Antibody mutations against a Spo0A homolog from Moorellaceae

The target is a homolog of stage 0 sporulation protein A from Moorellaceae, possibly just one domain of it. The site is mainly a helical face that mixes hydrophobic and acidic side chains, beside a strand and the C-terminal tail.

Target sequence: MAMRVLIIEDNDLNLELLLAILEQLDLQMELLTATDGRQGWEIFQKEGPDLVFLDMQLPVVDGFILAGRMKQARPQTVIVGITAYAMTGDRERVLASGCDHYLAKPVTPAAVRNCSPRFLGSHKRAIQRPAALINA

Starting antibody Fv: VH: EVQLVESGGGLVQPGGSLRLSCAASGFELSVYQIHWVRQAPGKGLEWVAYIHVILEKTDYADSVKGRFTISADTSKNTAYLQMNSLRAEDTAVYYCARRQSPSGRIGKNGLEYWGQGTLVTVSS VL: DIQMTQSPSSLSASVGDRVTITCRASQDISDYLAWYQQKPGKAPKLLIYSADSLESGVPSRFSGSGSGTDFTLTISSLQPEDFATYYCQQGYSNPWTFGQGTKVEIK

Predicted starting complex, target first:
């Protein structure tokens, strides 16, 4: 069974960057995408993802409010907040909103790999891709 | 409005060199895999090389390894195929193509957008 | 390298016919199989990815099936615009490889 991952990000470059990074993890994932908070909330309710990457600065719906709504609706979903501000106060505010983890922009392959054991814990060991799935 | 436009093809003698360009518009090249695929006249498709700039990954078909180099200039949103030590069997139309986004499903390995191709003729 | 063998190499068919093209991989490639259509003087066009998933904008008369080593492209009711050459492609491992092509001609 594939882990269901929702990415909520309004910037196409940031979105495709994270998709490419996540594909490099040697796991089976279904990568759902939303480009604003309203769409993100609709997909979250419909699909019940295991993991959410949430841009904290979204149009229409405040990402901090959205994180709280998602965690209240489905406490078992892991939420990783993504923020442009990695300094004092932003980390604390992101985690206080209901996010379980946080990543600073720009999101890098190294940052995701270093954080991945923490947000993939319950799913990683049950879902493995063959090594040959890593393509060109 | 995703577009790929190849250029730089032409007639070259065996042992010569040529650099092909693949100008991308409507998307950021650096976060997608860009592939080169060639087709000799009247023949089928042959995969040549790919680049993924952000992940710092490249690979080549055995028939071109050591002779061809794929690169990109992100400031120009353009990929390049430097072709050295050209041979008659390198004569083909060269296409650049963008791999599908992995959105929805990991391991989607179709080439979704293609340029119109540029002809390279290697003839003595 | 993974060899991709298409069958048949060519076929003649009439508008309205059901057309089936097969592709065999020399080893298990799971569902990492794509199908392309190519018309003379044009770039290939992606039809099917992941063995059975229809690319956006491709008519529903095209379908794909298979997993592992044996794959099939089906055109349920051939249309005049479907006369072309069709290629399968594995994306399981480098180098990516294509079948030799199947030319679909008007009868």
């Amino acid at each position: 069974m594939a882990m269901r991952v929702l990415i909520i990000e309004d910037n196409d470059l940031n979105l495709e960057l994270l998709l490419a990074i996540l594909e490099q993890l040697d796991l089976q994932m279904e990568l759902l995408t939303a480009t604003d908070g309203r769409q993100g909330w609709e997909i979250f309710q419909k699909e019940g993802p295991d993991l959410v990457f949430l841009d904290m600065q979204l149009p229409v719906v405040d990402g901090f409010i959205l994180a709280g709504r998602m965690k209240q609706a489905r406490p078992q979903t892991v939420i990783v907040g993504i923020t442009a501000y990695a300094m004092t106060g932003d980390r604390e505010r992101v985690l206080a909103s209901g996010c379980d983890h946080y990543l600073a922009k720009p999101v890098t392959p190294a940052a995701v790999r270093n954080c991945s054991p923490r947000f993939l814990g319950s799913h990683k060991r049950a879902i493995q891709r063959p090594a040959a799935l890593i393509n060109a | 409005e995703v577009q790929l436009v190849e250029s730089g093809g032409g007639l070259v003698q065996p042992g010569g060199s040529l650099r092909l360009s693949c100008a991308a518009s409507g998307f950021e090249l650096s976060v997608y895999q860009i592939h080169w695929v060639r087709q000799a006249p009247g023949k089928g498709l042959e995969w040549v090389a790919y680049i993924h700039v952000i992940l710092e990954k490249t690979d080549y078909a055995d028939s071109v390894k050591g002779r061809f180099t794929i690169s990109a200039d992100t400031s120009k949103n353009t990929a390049y195929l430097q072709m050295n030590s050209l041979r008659a069997e390198d004569t083909a139309v060269y296409y650049c193509a963008r791999r599908q986004s992995p959105s929805g499903r990991i391991g989607k390995n179709g080439l979704e957008y293609w340029g119109q191709g540029t002809l390279v003729t290697v003839s003595s | 390298d993974i060899q991709m063998t298409q069958s048949p190499s060519s076929l003649s068919a009439s508008v309205g016919d059901r057309v089936t093209i097969t592709c065999r991989a020399s080893q298990d490639i799971s569902d990492y199989l794509a199908w392309y259509q190519q018309k003379p003087g044009k770039a290939p066009k992606l039809l099917i990815y992941s063995a059975d998933s229809l690319e956006s904008g491709v008519p529903s008369r095209f379908s794909g099936s298979g997993s592992g080593t044996d794959f099939t492209l089906t055109i349920s009711s051939l249309q005049p615009e479907d006369f072309a050459t069709y290629y399968c492609q594995q994306g399981y491992s480098n180098p990516w490889t294509f079948g030799q092509g199947t030319k679909v001609e008007i009868k």

All structures and binding changes here come from a computational model assessing predicted interfaces, not from experiment. Numbering is sequential along each chain. Antibody residues carry VH or VL, and unlabelled residues are the target's. Each variant is built on and compared with the parent, the best design so far.

We begin with VH Tyr32Phe + VL Tyr92Trp. The VH tyrosine packs against Glu16 and hydrogen-bonds to it, while the VL tyrosine grazes Pro130, Ala132 and Leu133. The prediction is essentially unchanged, so the parent stays. VH Phe32 keeps the packing without the hydrogen bond, and VL Trp92 rests on Pro130. The hydroxyl may be dispensable, although the two effects could cancel.

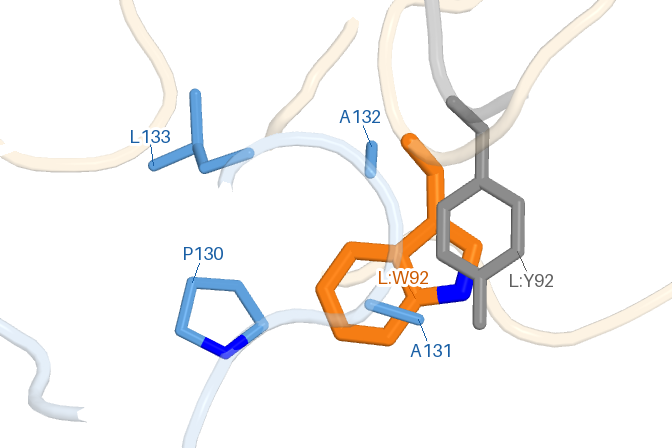
VL Tyr92Trp near Pro130 and Leu133, with the old side chain gray, the new one orange and target residues blue. In every panel, a dashed line is a polar contact in that particular model; the discussion ignores those that don't recur across predictions.

VH Ser103Ile + VH Gly107Lys changes two CDR-H3 residues, a serine lying against Leu19 and a glycine with no steady contact. The variant is far inferior by the score. It has no reliable pose, so contacts cannot tell us which mutation is responsible.

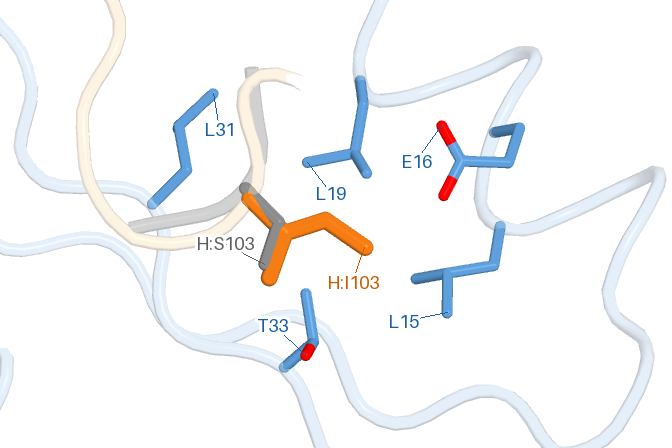
VH Ser103Ile overlaid on the parent's pose, near Leu15, Glu16 and Leu19.

In VH Arg99Tyr + VH Gly107Tyr + VL Asn94Phe, aromatics replace the arginine salt-bridged to Glu23, the same glycine, and an asparagine touching Ala136. This is predicted to diminish binding sharply. The model cannot place the antibody confidently; losing the charge pair and crowding the loop are both plausible causes.

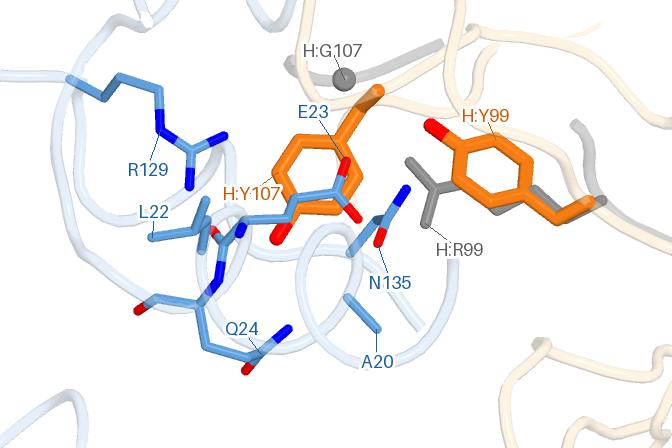
VH Arg99Tyr and VH Gly107Tyr overlaid on the parent's pose, near Glu23 and Gln24.

Next is VH Val31Ile + VH Leu55Val. The valine, in CDR-H1, touches Leu13, Glu16 and Leu17, and the leucine, in CDR-H2, touches Ala20 and Gln24. The variant comes out level in the prediction and is not kept. VH Ile31 loses Leu17, VH Val55 keeps both partners, VH His52 gains Ala20, and VH Lys57 loses its hydrogen bond to Gln24. These positions seem to tolerate modest aliphatic swaps.

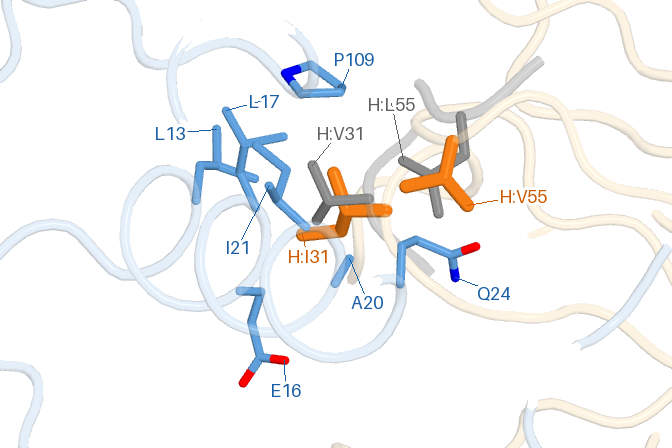
VH Val31Ile and VH Leu55Val beside Leu13, Glu16, Ala20 and Gln24.

VH Gln33Glu + VH Pro102Leu alters a glutamine that hydrogen-bonds to Asn135 and the Ala136 backbone, and a proline resting on Leu19 and Glu23. The pair is predicted to boost binding and becomes the parent. In a shifted pose, VH Leu102 covers Leu19, Ala20 and Glu23 and makes a backbone hydrogen bond to Glu16, and VH Ile106 gains Leu19. VH Glu33 has no steady partner, VH Val31 loosens from Leu13 and Leu17, and the VH Lys57 bond goes. The leucine is the likelier contributor, since it offers hydrophobic reach and a backbone NH that proline lacks.

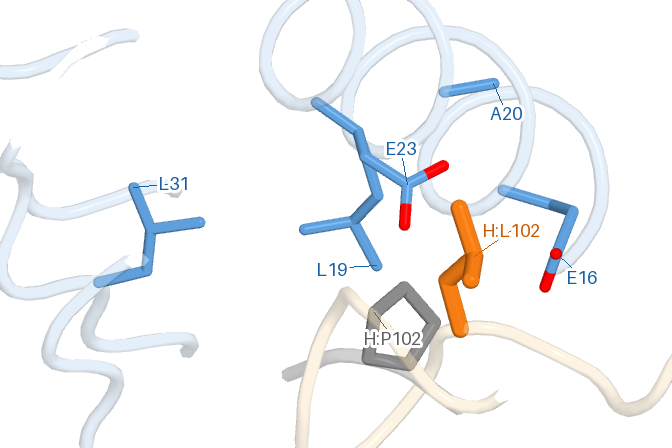
VH Pro102Leu with Glu16, Leu19, Ala20 and Glu23.

With VH Val31Pro + VH Gly104Leu, the old residues have only light contacts, the valine with Leu13 and Glu16 and the glycine with Leu133. The variant falls far behind in the prediction. No dependable pose emerges, perhaps because both mutations restrict the shapes their loops can take.

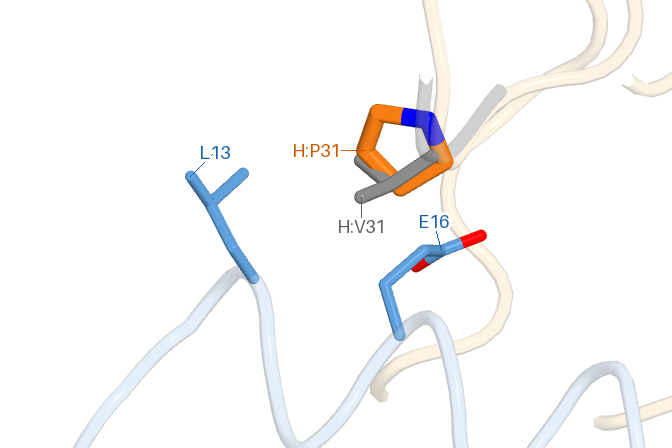
VH Val31Pro beside Leu13 and Glu16.

VH Tyr32Ala + VH Arg99Asn + VH Ser103Arg replaces the ring on Glu16, the partner of Glu23, and a serine brushing Leu15, Glu16 and Leu19. By the score it is much inferior. The placement is uncertain, and presumably an arginine elsewhere in the loop cannot make up for the lost ring and salt bridge.

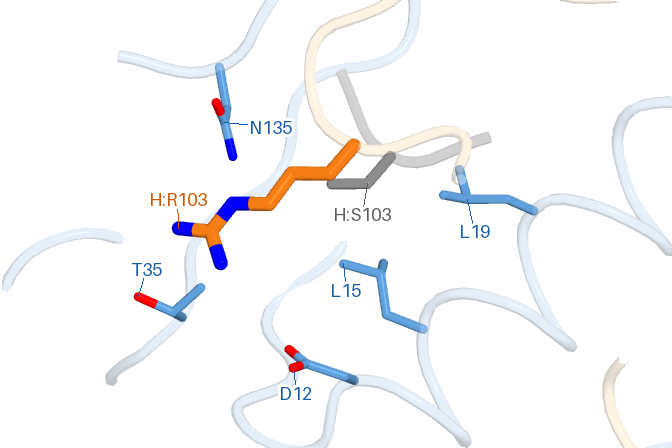
VH Ser103Arg overlaid on the parent's pose, near Asp12, Leu15 and Leu19.

In VH Glu28Trp + VH His52Leu + VL Ser50Gln, the glutamate starts against Leu13, the histidine just reaches Ala20, and the serine has no steady contact. Predicted binding is greatly diminished. There is no trustworthy pose, and those few original contacts do not explain the loss.

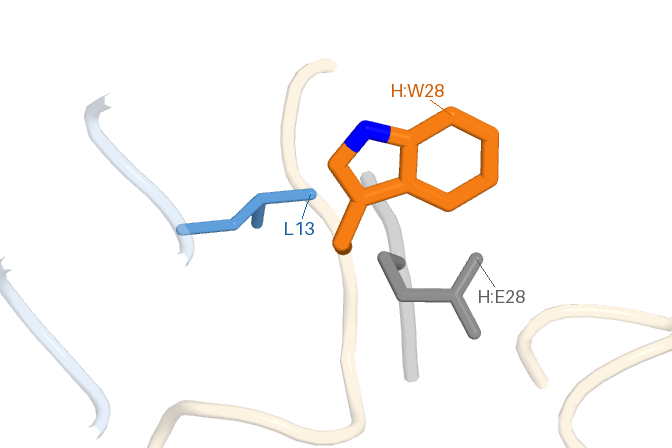
VH Glu28Trp next to Leu13.

VH Ile54Thr + VH Leu102Pro + VH Gly104Arg changes an isoleucine on Leu17, the leucine lying along the helix, and the glycine near Leu133. It comes out behind in the prediction. The pose shifts, and VH Arg104 gains a salt bridge to Glu30, a backbone hydrogen bond to Leu31 and packing on Leu32. VH Thr54 keeps Leu17, but VH Pro102 lacks the Glu16 bond and the Ala20 contact, and VH Ile106 trades Leu19 for Met29. The new contacts apparently do not repay those lost on the helix.

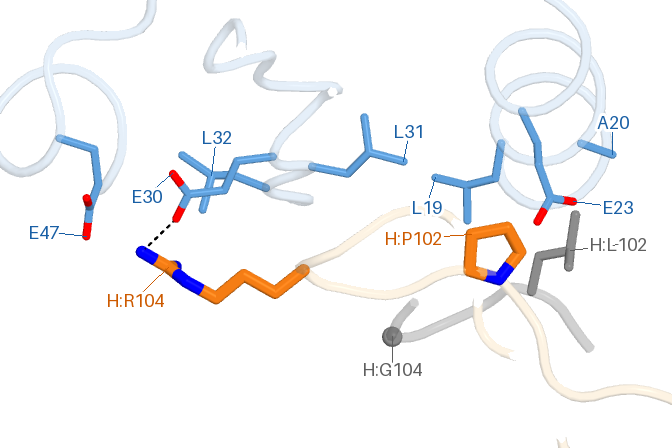
VH Leu102Pro and VH Gly104Arg with Leu19, Glu23, Glu30 and Leu31.

Then comes VH Tyr32Thr + VH Ile106Pro + VL Tyr32Glu. The VH and VL tyrosines touch Glu16 and Arg129 respectively, and the isoleucine contacts Leu19, Glu23, Leu31 and Pro130. The variant is heavily inferior by the score. No convincing pose forms, possibly because so much packing surface is removed at once.

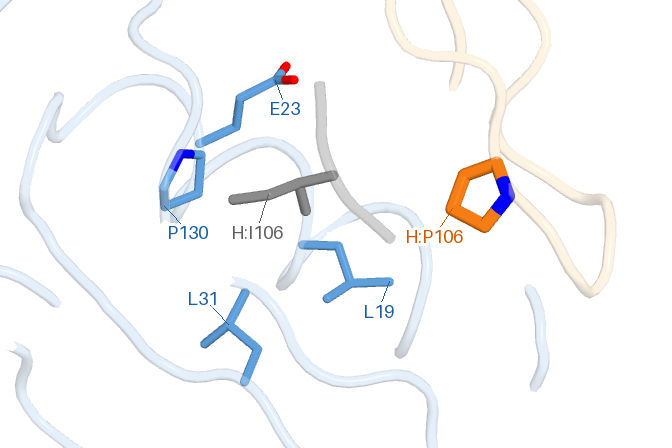
VH Ile106Pro overlaid on the parent's pose, near Leu19, Glu23, Leu31 and Pro130.

VH Tyr32Phe + VH Ser103Ile + VL Tyr92Trp recombines earlier mutations. Here the VH tyrosine lies on Glu16, the serine skims Leu15, Glu16 and Leu19, and the VL tyrosine grazes Ile127. This variant comes out ahead in the prediction and is the new parent. VH Ile103 packs against Asp12 and Leu15, VH Phe32 keeps Glu16, and VL Trp92 only brushes Gln128 and Arg129. VH Leu55 also gains Pro109, and VH Ile106 gains Ala132. The aromatic pair was neutral before, so the isoleucine's added hydrophobic surface probably helps. That casts suspicion on VH Gly107Lys in the earlier loss, although the parent was different.

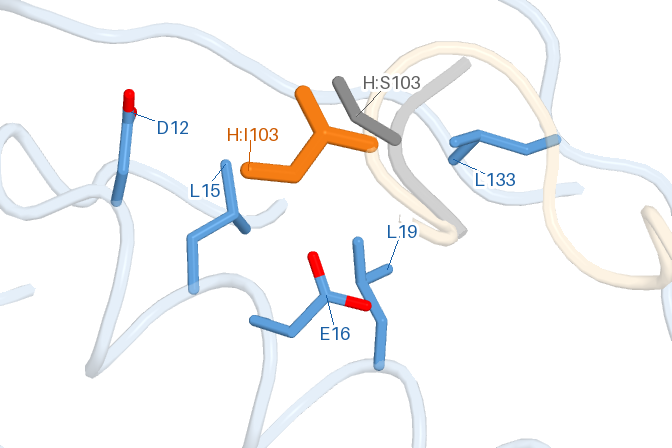
VH Ser103Ile with Asp12, Leu15, Glu16 and Leu19.

VH Ser101Asp + VH Ile103Met + VL Trp92Tyr replaces a serine hydrogen-bonded to Glu16, the isoleucine on Asp12 and Leu15, and the tryptophan near Gln128 and Arg129. A large drop in binding is predicted. The pose is unresolved, but an aspartate in place of that hydrogen-bond donor would probably repel Glu16.

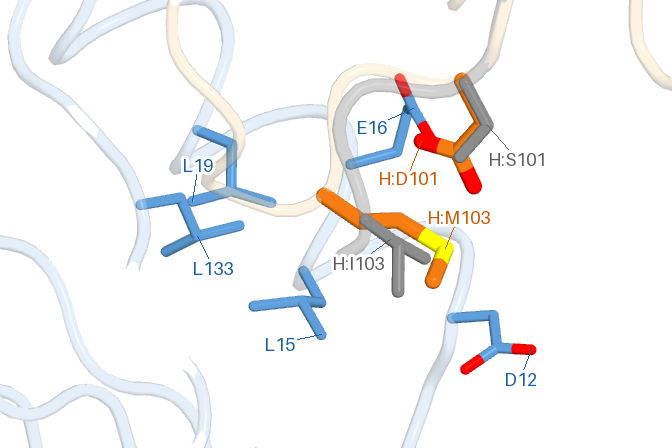
VH Ser101Asp and VH Ile103Met overlaid on the parent's pose, near Asp12, Leu15 and Glu16.

For VH His52Lys + VH Gly104Tyr, the histidine lightly touches Leu17 and Ala20, and the glycine has no steady contact. The variant trails far behind in the prediction. With no reliable pose, contacts offer no explanation, though every replacement at either position has come in an inferior variant.

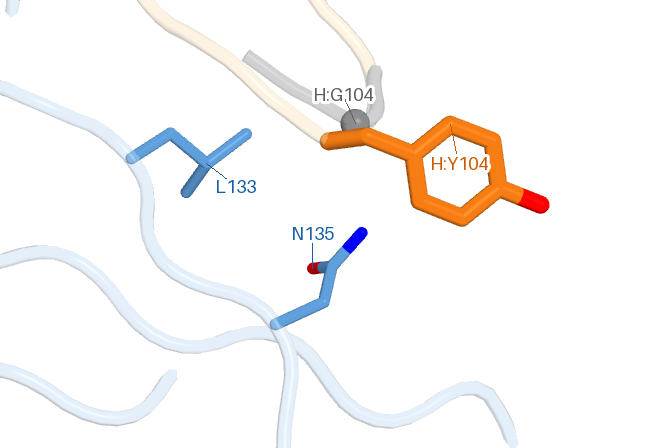
VH Gly104Tyr overlaid on the parent's pose, near Leu133 and Asn135.

VH Ile106Trp + VH Gly107Ile enlarges an isoleucine touching Leu19, Glu23, Leu31 and Ala132, and a glycine whose backbone hydrogen-bonds to Glu23. The result is inferior by the score. The pose moves, leaving VH Trp106 grazing Leu133 and VH Ile107 grazing Glu23 and Pro130, without the hydrogen bond. This part of the loop probably has little room for bulk.

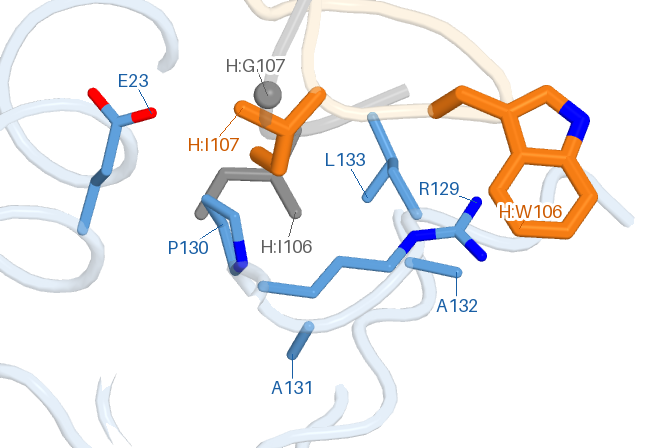
VH Ile106Trp and VH Gly107Ile near Glu23, Pro130 and Leu133, with the parent overlaid on the variant's pose.

VH Glu33Gln + VH Ile54Ser changes a glutamate that now sits close to Glu23, and the isoleucine on Leu17. It is predicted to boost binding and takes over as parent. The pose shifts, VH Gln33 has no steady contact, VH Ser54 only skims Leu17, and VH Ile106 loses Ala132. Relief of repulsion between the two glutamates is a reasonable explanation, though neither mutation is tested alone.

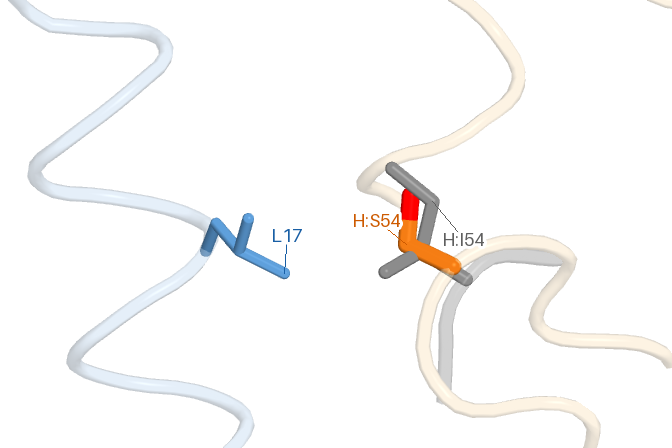
VH Ile54Ser beside Leu17.

VH Phe32Tyr + VH Arg99Ser restores the hydroxyl to the ring on Glu16 and replaces the arginine paired with Glu23. The variant is far inferior by the score. It has no confident placement, and since earlier parents accommodate the tyrosine, the missing salt bridge is the stronger suspect.

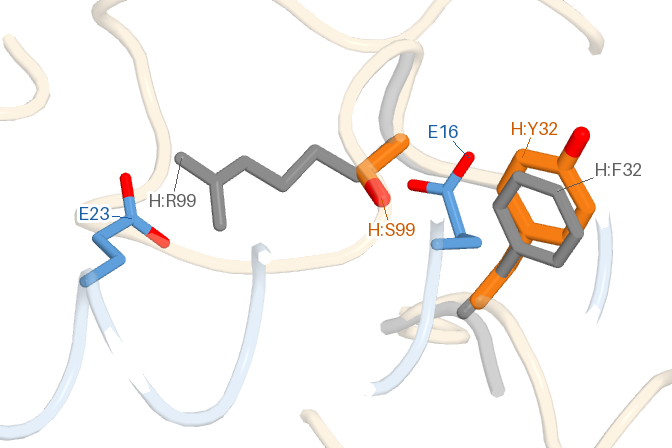
VH Phe32Tyr and VH Arg99Ser overlaid on the parent's pose, near Glu16 and Glu23.

The best design overall carries VH Tyr32Phe + VH Ile54Ser + VH Pro102Leu + VH Ser103Ile + VL Tyr92Trp, with VH Gln33 restored. It comes out far ahead of the start in the prediction, and its interface is confidently modelled.

Final sequence: VH: EVQLVESGGGLVQPGGSLRLSCAASGFELSVFQIHWVRQAPGKGLEWVAYIHVSLEKTDYADSVKGRFTISADTSKNTAYLQMNSLRAEDTAVYYCARRQSLIGRIGKNGLEYWGQGTLVTVSS VL: DIQMTQSPSSLSASVGDRVTITCRASQDISDYLAWYQQKPGKAPKLLIYSADSLESGVPSRFSGSGSGTDFTLTISSLQPEDFATYYCQQGWSNPWTFGQGTKVEIK

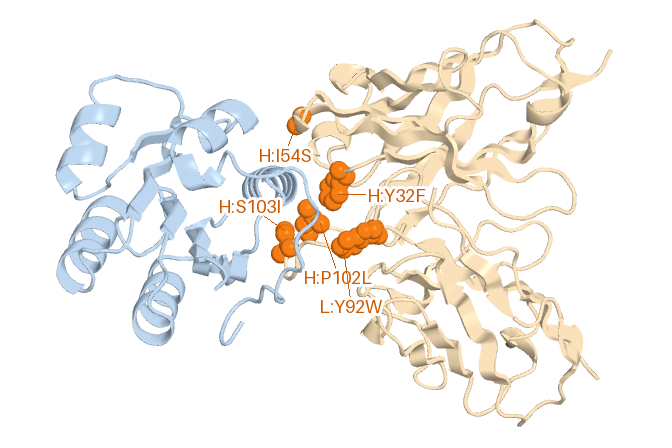
The final complex, with the target pale blue, the antibody pale orange and side chains that differ from the start as orange spheres.

For this target, the predictions favor a CDR-H3 that covers the helix with aliphatic side chains and satisfies its glutamates. VH Leu102 lies over Leu19 and Ala20, VH Ile103 over Asp12 and Leu15, and VH Ile106 between Leu19 and Leu31. Glu23 takes a salt bridge from VH Arg99 and a backbone hydrogen bond from VH Gly107. Glu16 takes hydrogen bonds from VH Ser101 and the VH Leu102 backbone, plus an aromatic ring at VH 32. Modest aliphatics suit VH 31 and VH 55, while VH 54 can be small and polar. The tail contacts, including VL Trp92 on Arg125, vary between designs and look secondary. As far as combined mutations allow us to judge, the predictions disfavor removing VH Arg99, enlarging VH Gly104 or VH Gly107, replacing VH His52, putting proline at VH 102 or VH 106, and placing acids near Glu16 or Glu23.